Interviewer: What is the target?

Designer: An isomerase from Bdellovibrio, possibly just one domain of it.

Interviewer: And the site?

Designer: A surface of helices, loops and strands, mixing aromatic, aliphatic and polar side chains. All structures and all gains or losses in binding here are computed, not measured.

Interviewer: The target sequence is: MKTKNESIRTKAQETFEKHLEYLSTGNISAWMALWNEGGVLEFPFGLKEYPAQVSGNEAIHEYIRHFPNYLKIEFTKPTYHLTEDPNLVIAEFKGFGKMVTNGRPYNQTYISVVKTTNGKIDTYKDFWNPLVLQTALGENNKYDGATANM

The starting design, a 74-residue minibinder, is: SELKFKSEEERKRVLEEVMRVISVLDEMVLTLMLSGKAKIKIGGKWVYLTDDEAIEMIEVLKELYKILDEILAQ

Computed backbone of the complex, before any changes:
Amino acid sequence: MKTKNESIRTKAQETFEKHLEYLSTGNISAWMALWNEGGVLEFPFGLKEYPAQVSGNEAIHEYIRHFPNYLKIEFTKPTYHLTEDPNLVIAEFKGFGKMVTNGRPYNQTYISVVKTTNGKIDTYKDFWNPLVLQTALGENNKYDGATANM
Amino acid sequence: SELKFKSEEERKRVLEEVMRVISVLDEMVLTLMLSGKAKIKIGGKWVYLTDDEAIEMIEVLKELYKILDEILAQ
Repeated sequence: MKTKNESIRTKAQETFEKHLEYLSTGNISAWMALWNEGGVLEFPFGLKEYPAQVSGNEAIHEYIRHFPNYLKIEFTKPTYHLTEDPNLVIAEFKGFGKMVTNGRPYNQTYISVVKTTNGKIDTYKDFWNPLVLQTALGENNKYDGATANM
Repeated sequence: SELKFKSEEERKRVLEEVMRVISVLDEMVLTLMLSGKAKIKIGGKWVYLTDDEAIEMIEVLKELYKILDEILAQ
């Protein structure tokens, strides 16, 4: 029993780490293969004007396909918080990246709550700080010197 | 450099226009990151872009940042 649960938990964590790797390398095909059918991606700290979730694998693909065009990011090794359910991944980690469009740093802190079955993702709650994202876009820091004397 | 301005007034005016368009396109990237759907605000109304249009606008935005860098280097 304990050994079988440890094996299930290891598979779930390996899938989570592949998810981070494939986003870092921009391998969207491999990233989509990590999902079971009927996947749900949720944004609990998302902004009110935007969808709180994306449901279905086609919609998730449409959501993520542009990721390499706007963000290049590396992730830290996750800190896992174990629960009684070996299929449930709760992970704390950080991302250190840059916006592809302007080269500005994008340094984010994450908590992810991910339910898996047979080593594939069923649901993904993606907790991140939207203020970090808004600051990385629309910031005038790169050209502050040009307007400081005006 | 490839960009040459006849006056500081001209440079300042071009800089302001470049920054204004960058602000619009940065907001489009934000909408893409938050929803997977690119939109821009024209005349107070949201206009959704196709995937091809979004990719084109990302490329335009990258070029605008290069132009901004050239302006700021002078």

Each trial mutates the best design so far and is compared with it. What does K12R/L32E/Y65R do?

Designer: It is computed to be highly unfavorable, with no reliable bound structure. In the starting binder, helix 1's Leu32 lies against target His66 and Tyr70, helix 2's Tyr65 meets target Asn102, and Lys12 has no steady contact. A charge between those rings may be costly, but the mutations can't be separated.

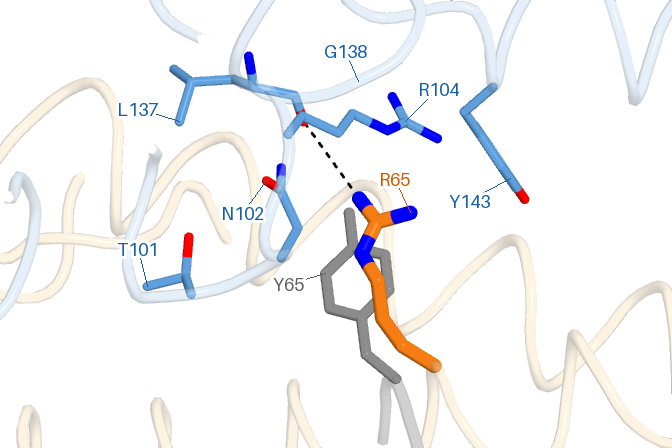
Y65R near target Thr101, Asn102 and Arg104, with the old side chain gray, the new one orange and target residues blue. Only one of the repeated predictions is pictured each time, with dashes for its possible hydrogen bonds; some don't hold up in repeat predictions, and the text doesn't count them.

Interviewer: How about M33L/L34R?

Designer: It underperforms badly in silico, and its placement is uncertain. Binder Met33 normally touches target Tyr70, Met99 and Leu133, with a backbone hydrogen bond to Tyr63. Binder Leu34 sits among target Leu47, Tyr50, Trp128 and Leu133, greasy surroundings that probably suit arginine poorly.

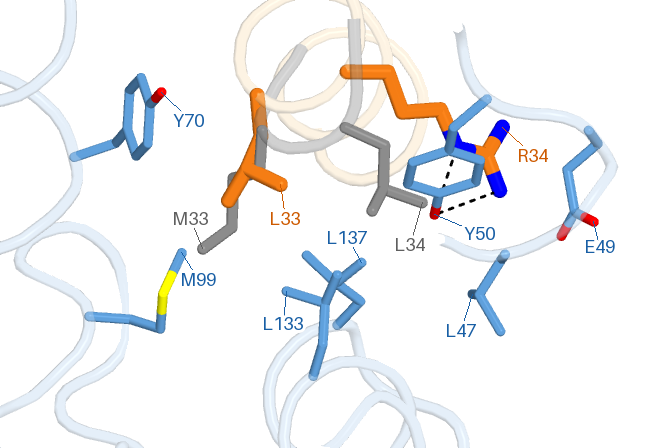
M33L/L34R with target Leu47, Tyr50, Tyr70, Met99 and Leu133.

Interviewer: And M33D/D69Y?

Designer: Strongly unfavorable by computation, again without a dependable complex. Binder Asp69 has no steady contact to lose, so I suspect the aspartate at 33, which would bury a charge among hydrophobic target residues.

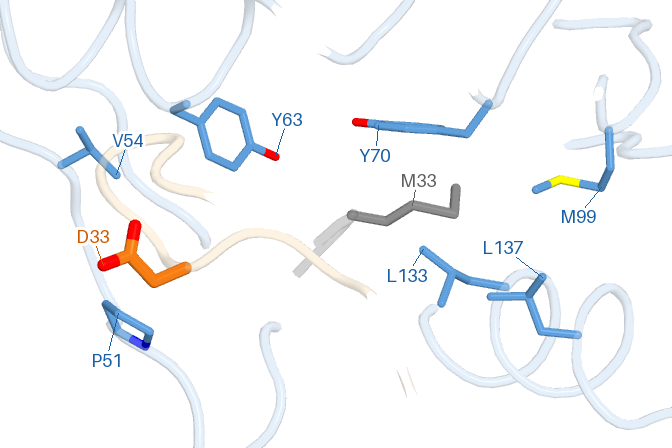
M33D laid onto the earlier design's pose, with target Tyr63, Tyr70, Met99 and Leu133.

Interviewer: What happens with G36S/L68A?

Designer: It underperforms by a wide margin in silico. In the binder's loop, Gly36 only grazes target Glu62, Tyr63 and His66, while serine presses against Tyr63. Binder Ala68, Tyr65 and Asp69 gain contacts with target Tyr143. These gains don't explain the drop, though the loop may need glycine's flexibility.

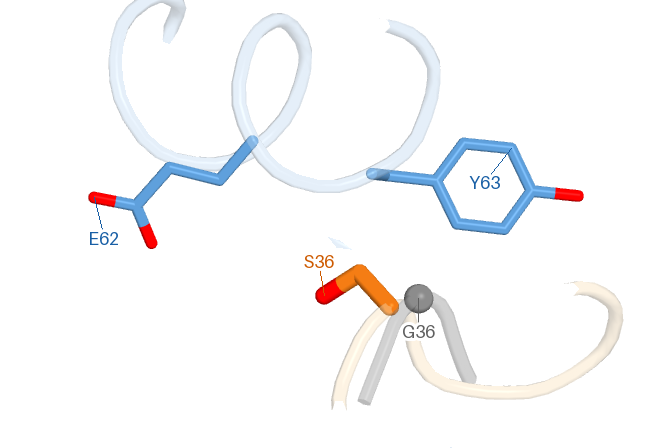
G36S beside target Glu62 and Tyr63.

Interviewer: What about M19Y/Y65S?

Designer: The pair is computed to be unfavorable. Binder Tyr19 keeps methionine's contact with target Tyr143 and adds Thr147. Binder Ser65 still meets target Asn102 and hydrogen-bonds to the backbone of Thr101. Losing the large ring at 65 might outweigh these additions.

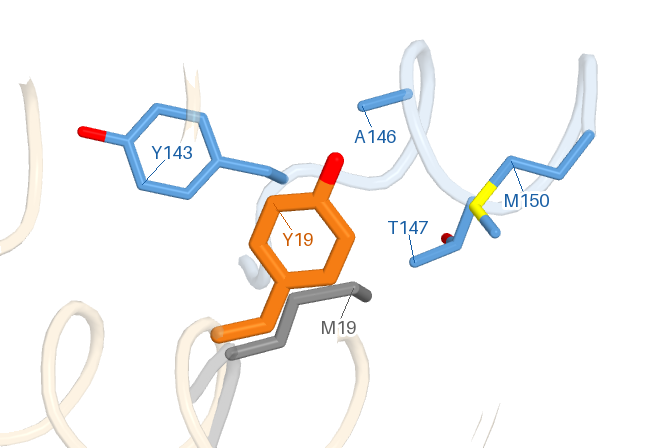
M19Y with target Tyr143, Ala146, Thr147 and Met150.

Interviewer: And K12D/S35L?

Designer: It is computed to be about neutral and isn't kept. Binder position 12 stays off the interface. Binder Leu35 adds target Tyr50 to serine's contact with Pro51, but binder Leu34 loses target Leu133 and binder Ile55 loses target His66, perhaps cancelling the gain.

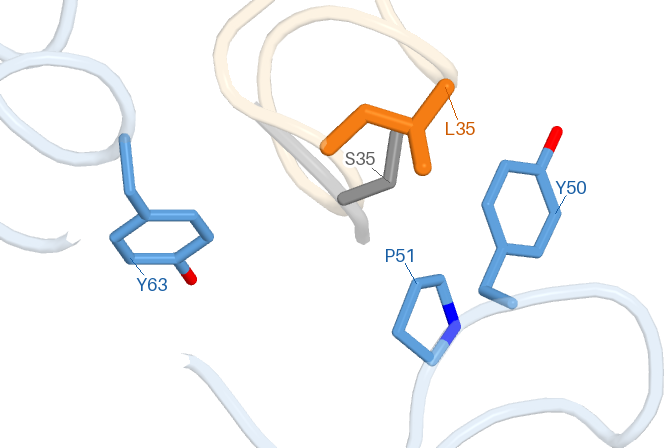
S35L with target Tyr50, Pro51 and Tyr63.

Interviewer: How does L15K/T31S/L34M fare?

Designer: It outperforms the starting design in silico, and all three mutations carry forward. Binder position 15 has no steady contact either way, and Ser31 meets target Tyr50 as threonine does. Binder Met34 keeps target Leu47, Tyr50 and Trp128 but loses Leu133. Its flexible chain may fit the rings better, though no mutation can be credited alone.

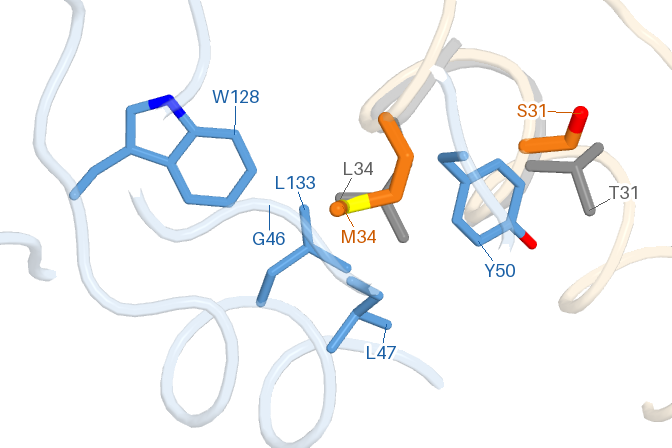
L34M/T31S with target Leu47, Tyr50, Trp128 and Leu133.

Interviewer: What does S31V/K62W give?

Designer: A heavily unfavorable computed result, with no trustworthy docking. Binder Ser31 borders target Tyr50, and helix 2's Lys62 lies along target Val100 and Thr101. A rigid indole may not fit where slender lysine does, but valine could also contribute.

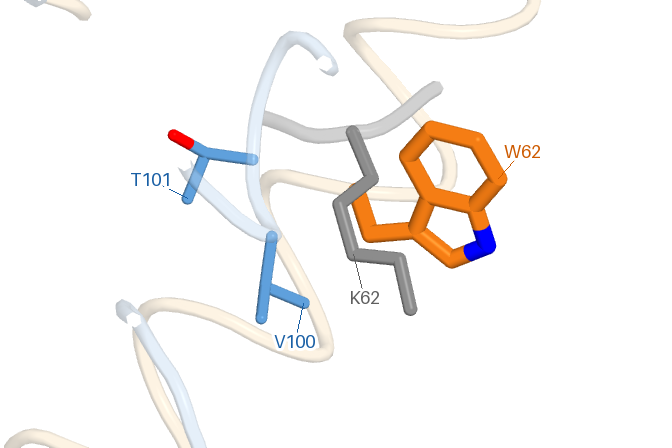
K62W laid onto the earlier design's pose, with target Val100 and Thr101.

Interviewer: And S31H/M33L?

Designer: In silico it underperforms severely. Binder His31 adds a hydrogen bond to target Tyr50. Binder Leu33 retains the backbone bond and target Tyr70 and Leu133, but loses Tyr106, which methionine reaches in the best design so far. The shorter, branched chain may fit this pocket less well.

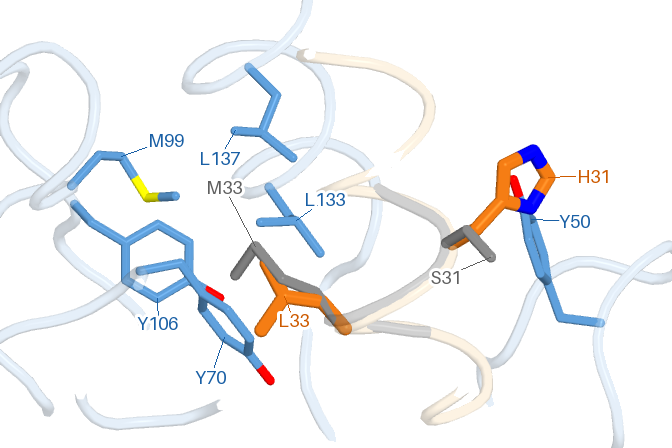
M33L/S31H with target Tyr50, Tyr70, Tyr106 and Leu133.

Interviewer: What about S23N/S31R?

Designer: That is computed to be unfavorable. Binder position 23 goes from no steady contact to brushing target Asn141 and Tyr143, and binder Arg31 still meets target Tyr50. The contacts offer no clear cause.

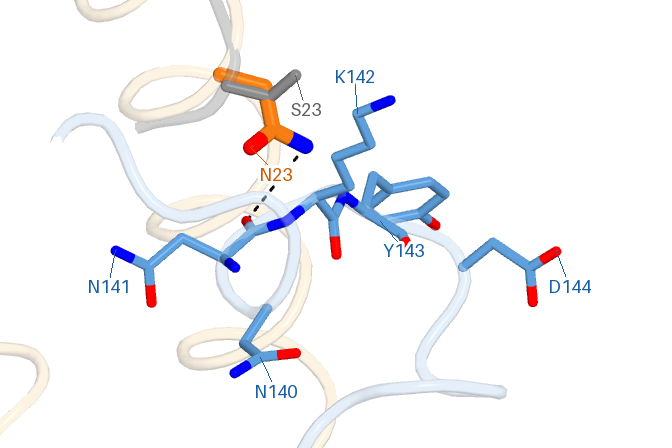
S23N near target Asn141, Lys142 and Tyr143.

Interviewer: And E27D/S31P?

Designer: It underperforms in silico. Binder Asp27 forms a new salt bridge with target Lys142, and binder Pro31 keeps target Tyr50, while binder Ser35 loses target Pro51. Proline lacks the backbone hydrogen that helices rely on, so it may distort helix 1.

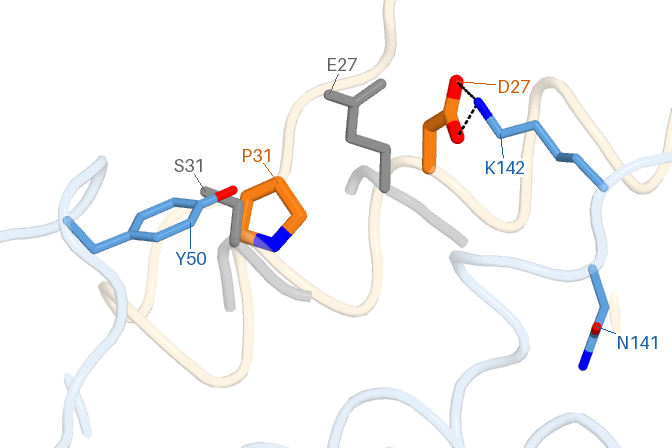
S31P/E27D with target Tyr50, Asn141 and Lys142.

Interviewer: How does M33I/D51F/L61Q do?

Designer: The combination is computed to be unfavorable. Binder Ile33 trades target Tyr106 for Trp128, and binder Gln61 keeps leucine's contact with target Thr101. On helix 2, Phe51 still touches target Arg65 and His66 but loses aspartate's salt bridge and hydrogen bond to them, a plausible cost.

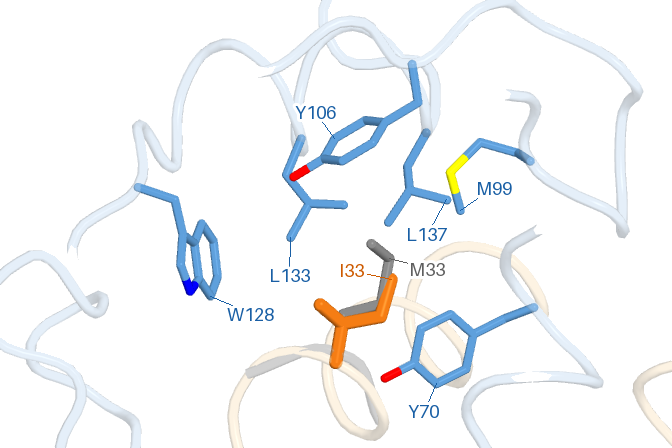
M33I with target Tyr70, Tyr106, Trp128 and Leu133.

Interviewer: And L32K/D51I?

Designer: It underperforms drastically in silico, with no credible bound arrangement. Binder position 32 puts a charge where leucine meets target His66 and Tyr70, while binder position 51 loses its polar group facing target Arg65 and His66. Either mismatch could be responsible.

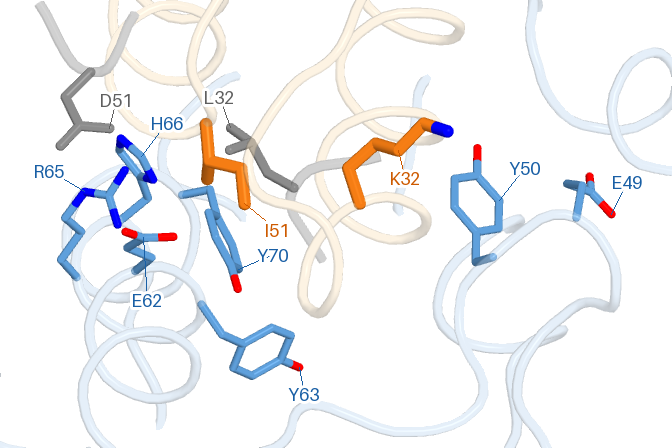
D51I/L32K laid onto the earlier design's pose, with target Arg65, His66 and Tyr70.

Interviewer: What comes of L30E/S31E?

Designer: An unfavorable computed outcome. Binder Leu30 touches target Leu133 and Leu137. Glutamate there loses Leu133 and hydrogen-bonds to Tyr50, but approaches target Glu49, which probably repels it. Binder Glu31 keeps the Tyr50 contact.

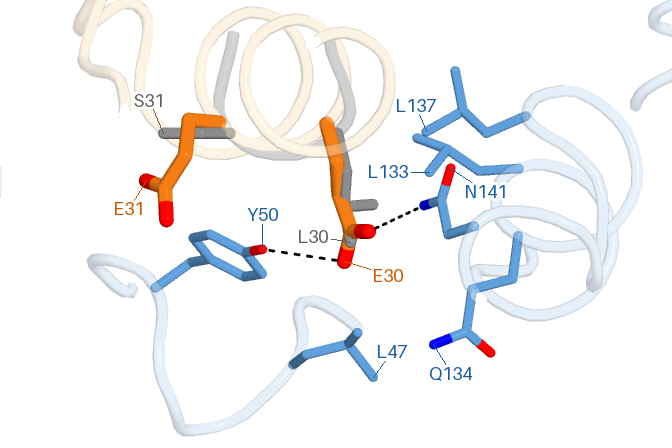
L30E/S31E with target Tyr50, Leu133 and Leu137.

Interviewer: And D26R/V29A?

Designer: This underperforms in silico, and the binder shifts. Binder Arg26 keeps aspartate's contacts with target Leu137 and the Gly138 backbone, adding Asn140 and a backbone hydrogen bond to Gln134. Binder Ala29 hardly reaches Leu137, which valine rests against, so lost hydrophobic bulk may be the cost.

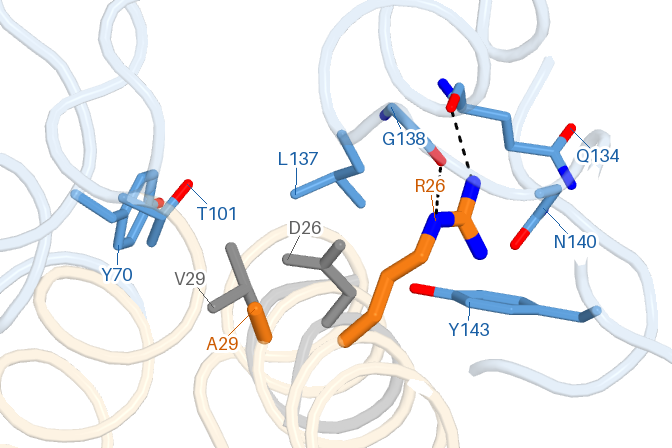
D26R/V29A with target Gln134, Leu137, Gly138 and Asn140.

Interviewer: What about V29L/I55K?

Designer: It is computed to be favorable, and both mutations are kept. Binder Leu29 extends beyond target Leu137 to Tyr70 and Thr101, while binder position 55 only skims target His66 and Asn69 either way. Better filling at 29 is the likelier explanation, consistent with the alanine trial.

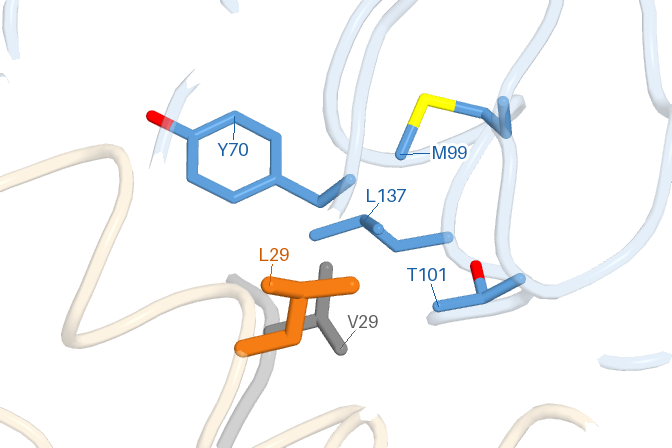
V29L with target Tyr70, Met99, Thr101 and Leu137.

Interviewer: And D51N/A54T?

Designer: It outperforms the best design so far in silico and replaces it. Binder Asn51 gives up the salt bridge to target Arg65, but keeps the His66 hydrogen bond and adds one to target Glu62, since an amide can donate as well as accept. Binder Thr54 rests on His66, which alanine scarcely reaches. Either could supply the gain.

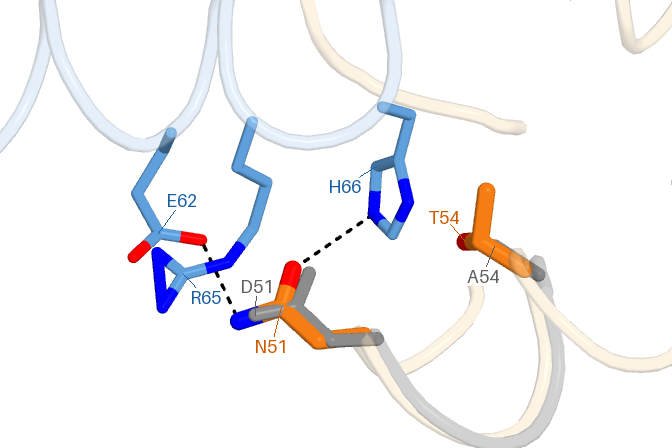
D51N/A54T with target Glu62, Arg65 and His66.

Interviewer: How does S31A/K62E turn out?

Designer: It is computed to be very unfavorable, with no convincing placement. Alanine removes the binder's hydroxyl beside target Tyr50. Glutamate shortens binder Lys62 and reverses its charge, perhaps spoiling its fit along target Val100 and Thr101. The effects can't be disentangled.

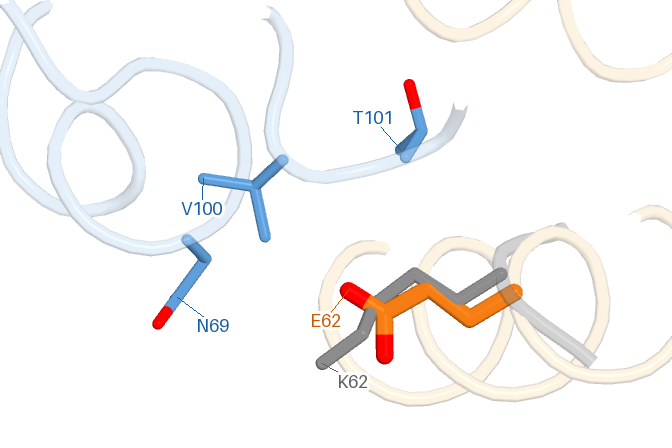
K62E laid onto the earlier design's pose, with target Asn69, Val100 and Thr101.

Interviewer: And S31E/M33F/M34L?

Designer: It underperforms sharply in silico. Binder Glu31 keeps target Tyr50. Binder Phe33 loses target Met99 but gains Leu71, Tyr106 and Trp128, while binder Leu34 loses methionine's contact with target Pro130. The rigid ring may crowd the pocket, so touching more residues needn't mean fitting better.

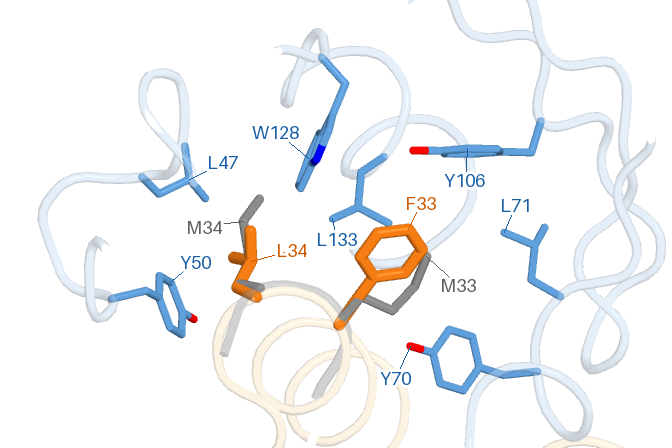
M34L/M33F with target Leu47, Tyr50, Tyr70, Tyr106 and Trp128.

Interviewer: Which design is best overall?

Designer: The one carrying L15K/V29L/T31S/M34 in helix 1, where Met34 comes from L34M, and D51N/A54T/I55K in helix 2. It far outperforms the start in silico, with a confidently predicted interface.

Its sequence is: SELKFKSEEERKRVKEEVMRVISVLDEMLLSLMMSGKAKIKIGGKWVYLTNDETKEMIEVLKELYKILDEILAQ

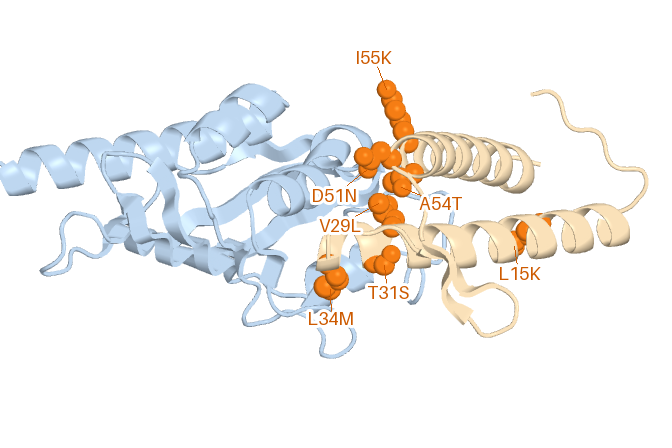
The final complex, with the target pale blue, the binder pale orange and side chains that differ from the start as orange spheres.

Interviewer: What does this target want from a binder?

Designer: The predictions favor a hydrophobic stretch on helix 1: Leu29 and Leu30 against target Leu137, Leu32 against target His66 and Tyr70, and flexible methionines at 33 and 34. Binder Met33 meets target Tyr70, Met99 and Leu133, and Met34 meets target Leu47, Tyr50, Trp128 and Pro130. Small Ser31 beside target Tyr50 and Gly36 in the loop accompany them.

On helix 2, they favor polar Asn51 and Thr54 around target His66, with Leu61, Lys62 and Tyr65 along the target's loop from Val100 to Asn102.

They disfavor charges at binder positions 30 and 32 to 34, any tested replacement of Met33 or Lys62, alanine at 29, proline at 31 and hydrophobic residues at 51. Because every trial combines mutations, these preferences remain inferences.